# Antibody Fv mutations against Arabidopsis PAP11

The target is probable plastid-lipid-associated protein 11, chloroplastic (PAP11), from Arabidopsis thaliana.

Target sequence: CSIFANPAQRAKRKLLELISEEDRGLRTQKDPKKRDEIVNAIESMTVIGRSSITTDDSLSATWRLLWTTEKEQLFIIEKAGLFGTTAGDVLQVIDVNKRILNNVITFPPDGVFFVRSDIDIASPQRVNFRFNSAVLRGKNWELPLPPFGKGWFENVYMDGEIRVAKDIRGDYLIVDRAPYNWTESFV

Starting Fv, numbered sequentially along each chain: VH: QVQLQESGPGLVKPSQTLSLTCTVSGYTFTSYYIHWVRQAPGQGLEWMGSINPSGGSTSYNQKFKDRLTISKDTSKNQVVLTMTNMDPVDTATYYCARDSGYDWFYYGMDVWGHGTLVTVSS VL: DIVMTQTPLSLPVTPGEPASISCRASQSVSSYLAWYQQKPGQAPRLLIYDASNRATGIPPRFSGSGYGTDFTLTINNIESEDAAYYFCQQYDNWPYTFGEGTKVEIK

This is the structural model for those sequences.
Amino acid sequence: CSIFANPAQRAKRKLLELISEEDRGLRTQKDPKKRDEIVNAIESMTVIGRSSITTDDSLSATWRLLWTTEKEQLFIIEKAGLFGTTAGDVLQVIDVNKRILNNVITFPPDGVFFVRSDIDIASPQRVNFRFNSAVLRGKNWELPLPPFGKGWFENVYMDGEIRVAKDIRGDYLIVDRAPYNWTESFV
Amino acid sequence: QVQLQESGPGLVKPSQTLSLTCTVSGYTFTSYYIHWVRQAPGQGLEWMGSINPSGGSTSYNQKFKDRLTISKDTSKNQVVLTMTNMDPVDTATYYCARDSGYDWFYYGMDVWGHGTLVTVSS
Amino acid sequence: DIVMTQTPLSLPVTPGEPASISCRASQSVSSYLAWYQQKPGQAPRLLIYDASNRATGIPPRFSGSGYGTDFTLTINNIESEDAAYYFCQQYDNWPYTFGEGTKVEIK
């Protein structure tokens, strides 16, 4: 008997194909038709993920950005030229047991924008967060930034490979599990 | 000075499509989310939806999902509300409002337009 | 939808005295609550966000408190210019929803 992709696997593959050429969302910003296609595919993933627990220990990982609509991240990625380079990996590093989330934007060879946050598990799919500190760091300098704000996001789908989230502002985030662990000490 | 200004028709016939434009000035258009909120005469406020003008990401009140579209034109510093199949119950003052969307946190709608009354009548 | 219930709907006040407006949510909204002031013929004005934080330019006589389902806007030392409608708004879940409003009047 041949193995067939079930409906969930087909929906996941469609989503990943739709976002693969979108430059983590920079191209989507100017293409409302493509955005609508991706959002429709996200809604399919939401149905598949309904009622699952997406805030257990498996949420703890180094997550790597595949696609987002979040304007602050995209602005920073687009303006990487201020560091004489392009943005490297964009990460969310989550540890549920320590209740922390760190957002990291790398700018090879030496730059990083790093935001530390506390998190709180609000429901089976919802995480509250509050920013604690932010740092813009280069080769020989560091600039602390005032990190004010809090919000929530819901992981509407999560498996061993990817996570799909929607936040309080209606922005979307699609990430995969990085093949490495990132810690603040490597910066 | 930060300013939002709604513009569009004041009168729409039933079943027609409404198009309202919110024009912003005094700040960087792509830095702040824009909301649409309406208020029927003598009644309270109803949130309709929002857009992140940087990427065009939208959220809608499910009540309007099948007939409401919020879009943007970055070159004109504009957000456009389009709502199909208008009905007399949709008669209201329509506001656009900016929230403080610089980081991940919603800080309320801190700057509002003056509103535009839309009457739906034959 | 989360229903926001305000009490009272009408609140006569005396200048110089404190006044309080209550807002109750039909389910917990944590601290995701804002307060707005609206004078006749004008757009709403943000007073309070995150249940207790004053928006920029809002005088300290306005304060907010509460968590979960029960929230209070307090106006200390009422001034005549405070006569307006006041609305709470939750932003914990979509759709964002507003209370019915409280009319504050100088008696």

All structures, and all gains, losses and ties in binding, are computed rather than measured.

## Variant 1: VH S57D/W104L

Following VH S57D/W104L, predicted binding is unaltered and remains poor. The mutations add an acid to CDR-H2 and shrink a hydrophobic side chain in CDR-H3. Neither this variant nor the starting Fv can be placed reliably on the target, so there are no contacts to compare. The starting Fv remains the reference, the best design so far.

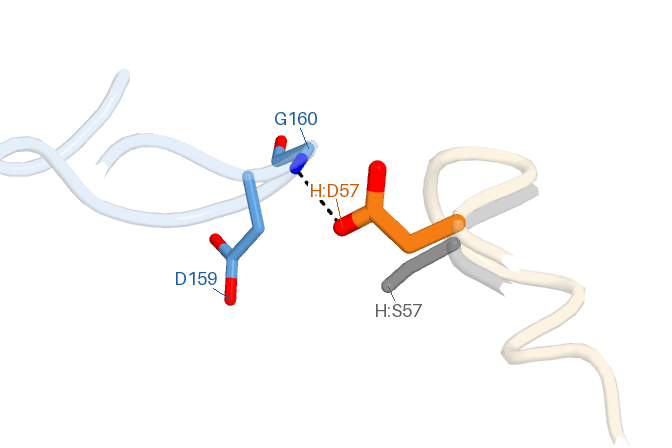
VH S57D near target D159 and G160, with the old binder overlaid on the new pose, the old side chain gray, the new one orange and target residues blue. In every panel, a dashed line is a polar contact in that particular model; the discussion ignores those that don't recur across predictions.

## Variant 2: VH D103R/W104L

The model suggests that VH D103R/W104L leaves affinity as low as it was. The same leucine now accompanies a charge reversal in CDR-H3, and the binding mode stays uncertain. The reference is unchanged.

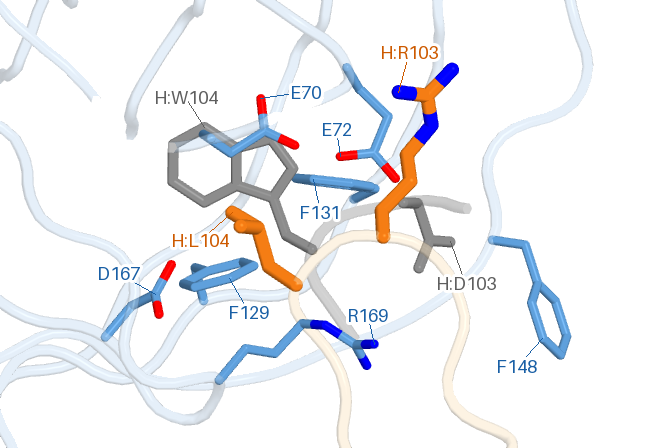
VH D103R/W104L with target E70, E72, F129, F131, D167 and R169.

## Variant 3: VH W104L and VL S30D/S31D

With VH W104L and VL S30D/S31D, the Fv is expected to bind more tightly, and this variant becomes the reference. Its placement is still too doubtful for contacts to explain the gain. VH W104L brings no benefit in its earlier pairings, which hints at a role for the two CDR-L1 acids, but no mutation is isolated.

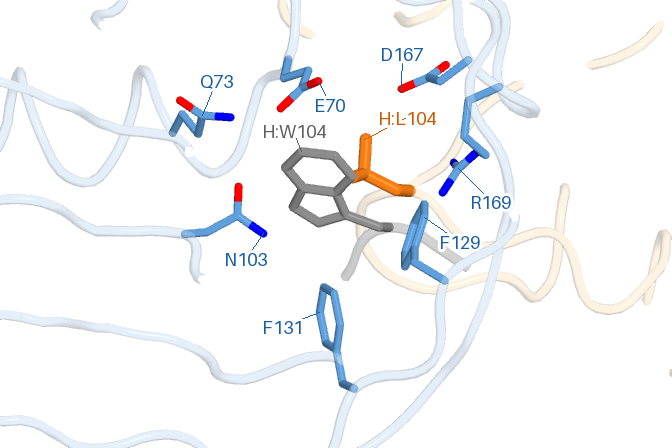
VH W104L with target E70, Q73, F129, F131, D167 and R169.

## Variant 4: VH D103S and VL D30S/D31S

With VH D103S and VL D30S/D31S introduced, computed affinity falls, and the variant is dropped. Three acids become serines, one in CDR-H3 and two in CDR-L1. Without a dependable structure, the loss cannot be traced to any of them.

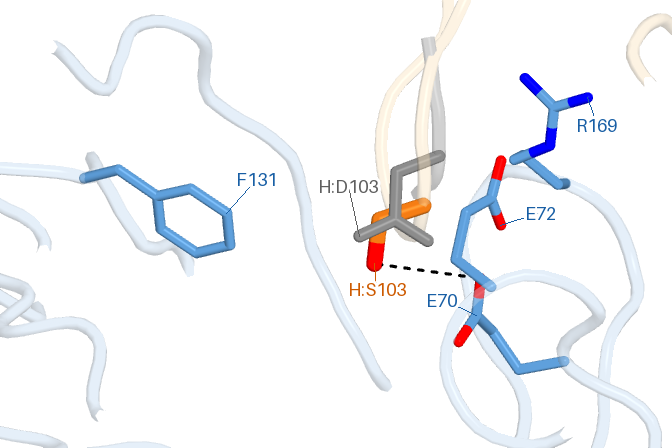
VH D103S with target E70, E72, F131 and R169.

## Variant 5: VH G55E/D99Q/Y102V and VL Y32W

Following VH G55E/D99Q/Y102V and VL Y32W, predicted binding is reduced. Charge or bulk changes in three loops at once, and no trustworthy contacts show which change matters. None is carried forward.

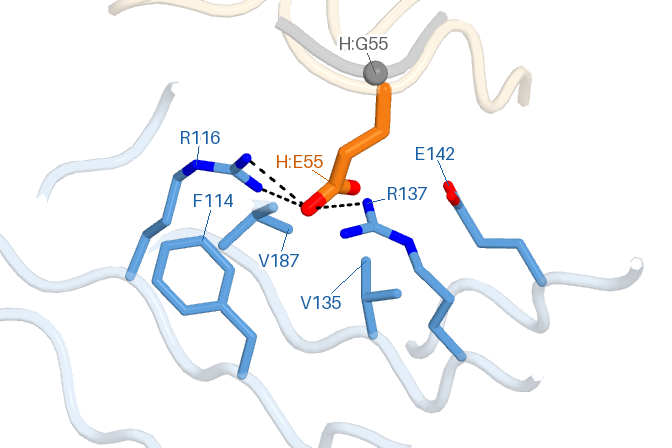
VH G55E near target F114, R116, R137 and E142, with the old binder overlaid on the new pose.

## Variant 6: VH L104F and VL D30S/D31S

The model suggests that VH L104F with VL D30S/D31S leaves affinity lower than before, so the reference stands. As in variant 4, the loss accompanies removal of the CDR-L1 acids. The bulkier phenylalanine could also be responsible, and the uncertain placement cannot settle the matter.

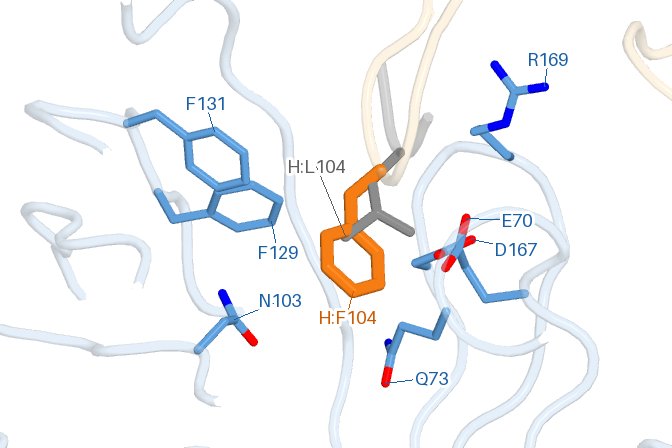
VH L104F with target E70, Q73, F129, F131, D167 and R169.

## Variant 7: VH S57Y/D103W and VL D30S/D31S

With VH S57Y/D103W and VL D30S/D31S, the Fv is predicted to bind far more tightly, and it takes up a well-defined position for the first time.

VH Y57, in CDR-H2, rests against target R35, V39, W67 and T69. VH W103, in CDR-H3, nestles among target E70, E72, Q73, I76, F113 and F148, while its backbone hydrogen-bonds to target E72 and R169. Large aromatics plausibly cover these partly hydrophobic surfaces better than small polar residues, and the former aspartate may have been unwelcome beside two glutamates. VL S31 hydrogen-bonds to target K150, while VL S30 has no lasting partner.

The gain belongs to the four mutations together. This variant, which retains VH L104, becomes the reference.

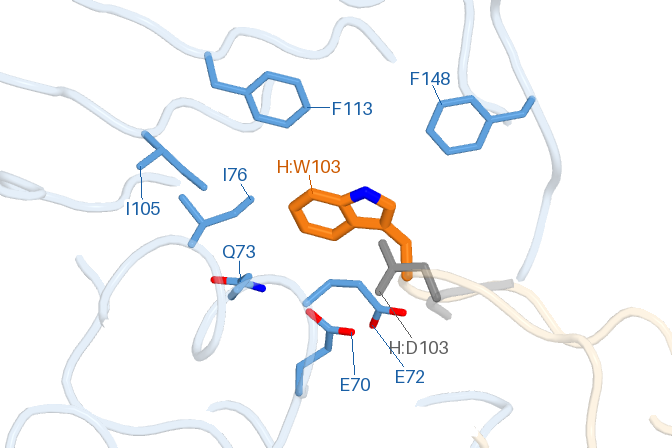
VH D103W with target E70, E72, Q73, I76, F113 and F148.

## Variant 8: VH Y57D

With VH Y57D introduced, modelled affinity falls sharply. The ring that lay against target R35, V39, W67 and T69 is gone, and the Fv loses its defined placement. A short, charged aspartate probably cannot replace that packing, even with an arginine in the patch. The reference keeps tyrosine.

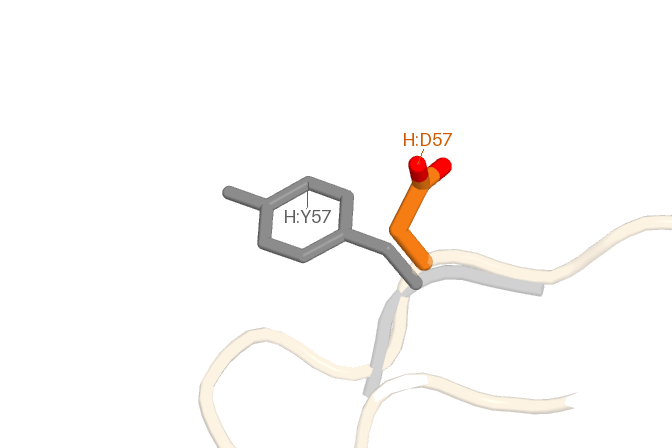
VH Y57D, with the old binder overlaid on the new pose and no target residue near enough to draw.

## Variant 9: VL S31D

Following VL S31D, predicted binding is essentially unaltered. The hydrogen bond to target K150 becomes a salt bridge, whose benefit may be offset by the cost of stripping water from the charges. Contacts elsewhere also trade off: for example, a backbone hydrogen bond to target R169 passes from VH F105 to VH G101. The mutation is not adopted.

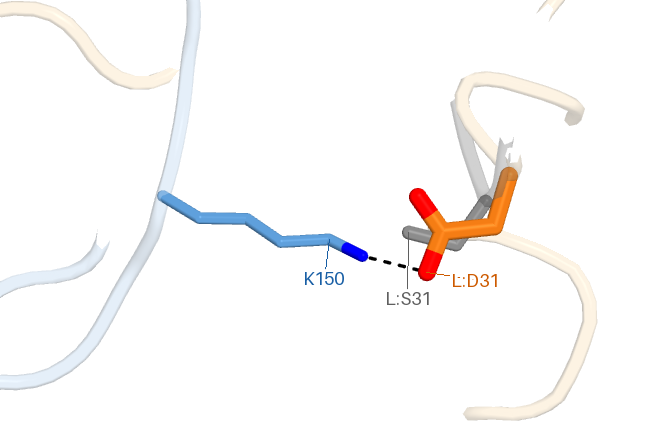
VL S31D beside target K150.

## Variant 10: VH Y32H

The model suggests that VH Y32H lowers affinity. Both side chains at this CDR-H1 position only graze target K71, so local contacts do not explain the result. The effect may be indirect, since hydrogen bonds from VH S54 to target Q29 and from the VL D92 backbone to target W152 disappear, although other contacts form. Tyrosine stays.

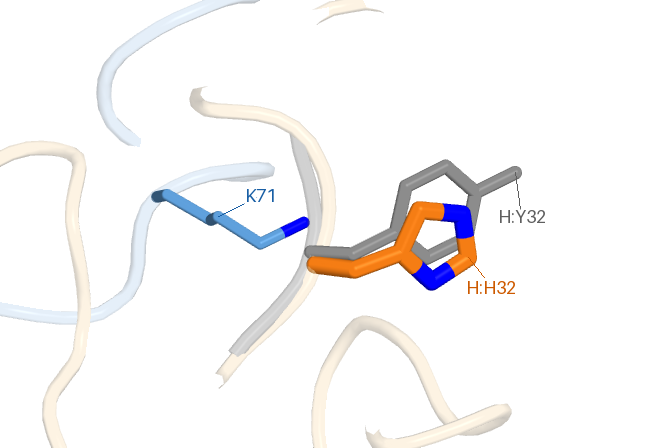
VH Y32H beside target K71.

## Variant 11: VL D92N

With VL D92N, the Fv is expected to bind less tightly. This CDR-L3 residue keeps its backbone hydrogen bonds to target R126 and W152, but its salt bridge to R126 becomes a neutral hydrogen bond. The lost charge pairing may matter in this background, as may the loss of the VH W103 backbone bond to target R169. The reference is unchanged.

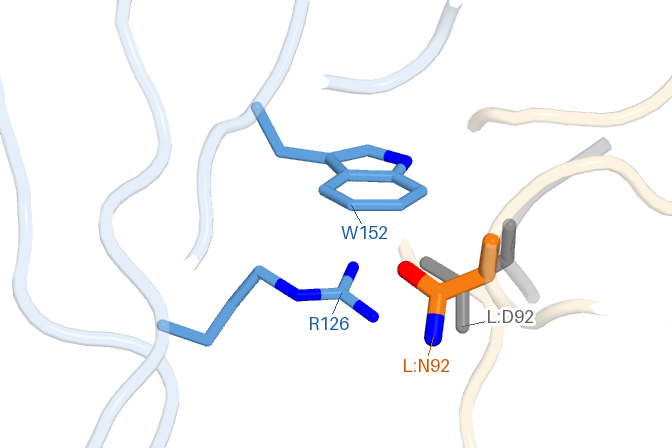
VL D92N with target R126 and W152.

## Variant 12: VL S30D/S31D/D92N

With VL S30D/S31D/D92N introduced, computed affinity rises, and all three mutations enter the reference. VL D30 hydrogen-bonds to target N128, where serine had no stable contact, and VL D31 turns the hydrogen bond with target K150 into a salt bridge. VL N92 still hydrogen-bonds to target R126 but gives up the salt bridge and the backbone bond to target W152.

Alone, VL S31D is neutral and VL D92N unfavorable, so the gain seems to require VL S30D, directly or in combination. Perhaps removing one acid makes two new ones easier to accommodate.

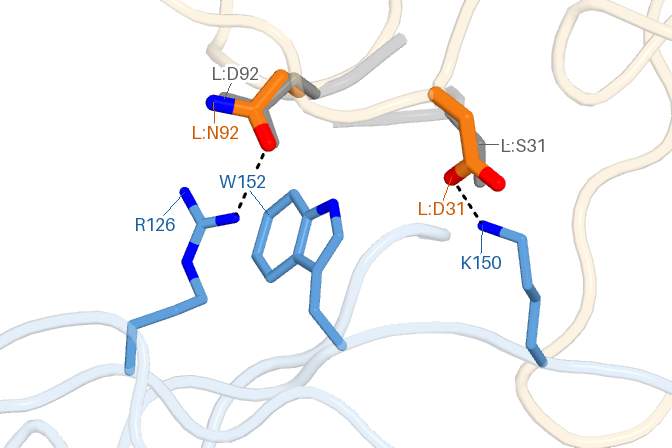
VL S31D/D92N with target R126, K150 and W152.

## Variant 13: VL Y32W

Following VL Y32W, predicted binding is enhanced, and the variant becomes the reference. In CDR-L1, tyrosine hydrogen-bonds to target N128 and the G151 backbone. Tryptophan forfeits both bonds but keeps the packing against target G151, W152 and I168 and extends it to K150. The broader ring apparently outweighs the lost polar contacts. The same mutation is part of the unfavorable variant 5, which shows how little a combined result says about each member.

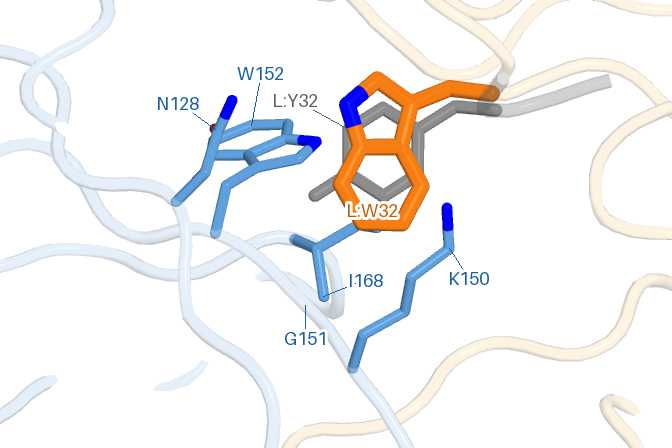
VL Y32W with target N128, K150, G151, W152 and I168.

## Variant 14: VH Y33E/G101Q

The model suggests that VH Y33E/G101Q leaves affinity far lower, with no reliable binding mode. In the reference, VH Y33 in CDR-H1 lies against target K71, R169 and D171 and hydrogen-bonds to D171, while the VH G101 backbone in CDR-H3 bonds to target R169. Glutamate removes the ring and may repel target D171, and glutamine may crowd the loop. Either could cause the loss, and neither is kept.

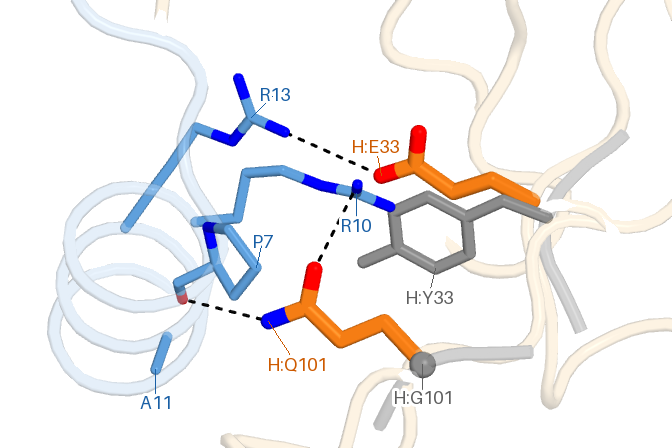
VH Y33E/G101Q near target P7, R10, A11 and R13, with the old binder overlaid on the new pose.

## The resulting design

The best design overall is variant 13, which carries VH S57Y/D103W/W104L and VL S30D/S31D/Y32W/D92N. It has a confidently modelled interface and is predicted to bind far better than the starting Fv.

Final sequence: VH: QVQLQESGPGLVKPSQTLSLTCTVSGYTFTSYYIHWVRQAPGQGLEWMGSINPSGGYTSYNQKFKDRLTISKDTSKNQVVLTMTNMDPVDTATYYCARDSGYWLFYYGMDVWGHGTLVTVSS VL: DIVMTQTPLSLPVTPGEPASISCRASQSVDDWLAWYQQKPGQAPRLLIYDASNRATGIPPRFSGSGYGTDFTLTINNIESEDAAYYFCQQYNNWPYTFGEGTKVEIK

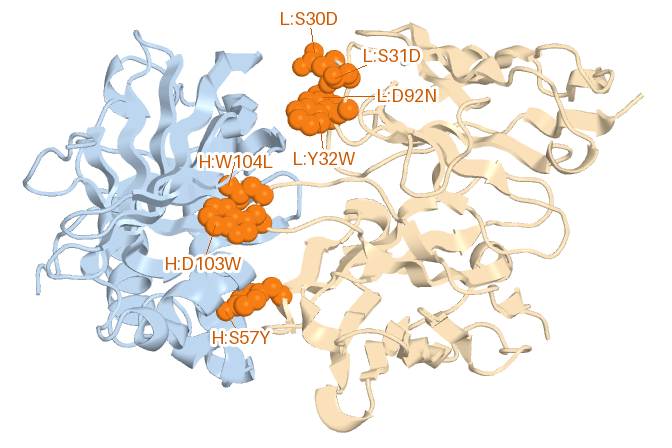
The whole final complex, with the target pale blue, the binder pale orange and side chains that differ from the start as orange spheres.

## What the predictions favor against PAP11

The predictions favor large aromatics on three patches: tyrosine at VH 57 against target R35, V39, W67 and T69; tryptophan at VH 103 against target E72, F113 and F131; and tryptophan at VL 32 against target K150 to W152 and I168. Single mutations support the first and last, while VH W103 is supported only in combination. VH L104 and F105 add hydrophobic packing around target F129, as VL W94 does around target W152 and I168.

Polar contacts complete the modelled interface. VH Y33 and N52 hydrogen-bond to target D171, and VH D99 pairs with target R169. Aspartates at VL 30 and 31, facing target N128 and K150, are favored as a set with asparagine at VL 92.

The predictions argue against aspartate at VH 57, histidine at VH 32, VL D92N on its own and the VH Y33E/G101Q pair. Both of the largest predicted losses involve replacing a packed tyrosine with an acid, so those rings are worth preserving.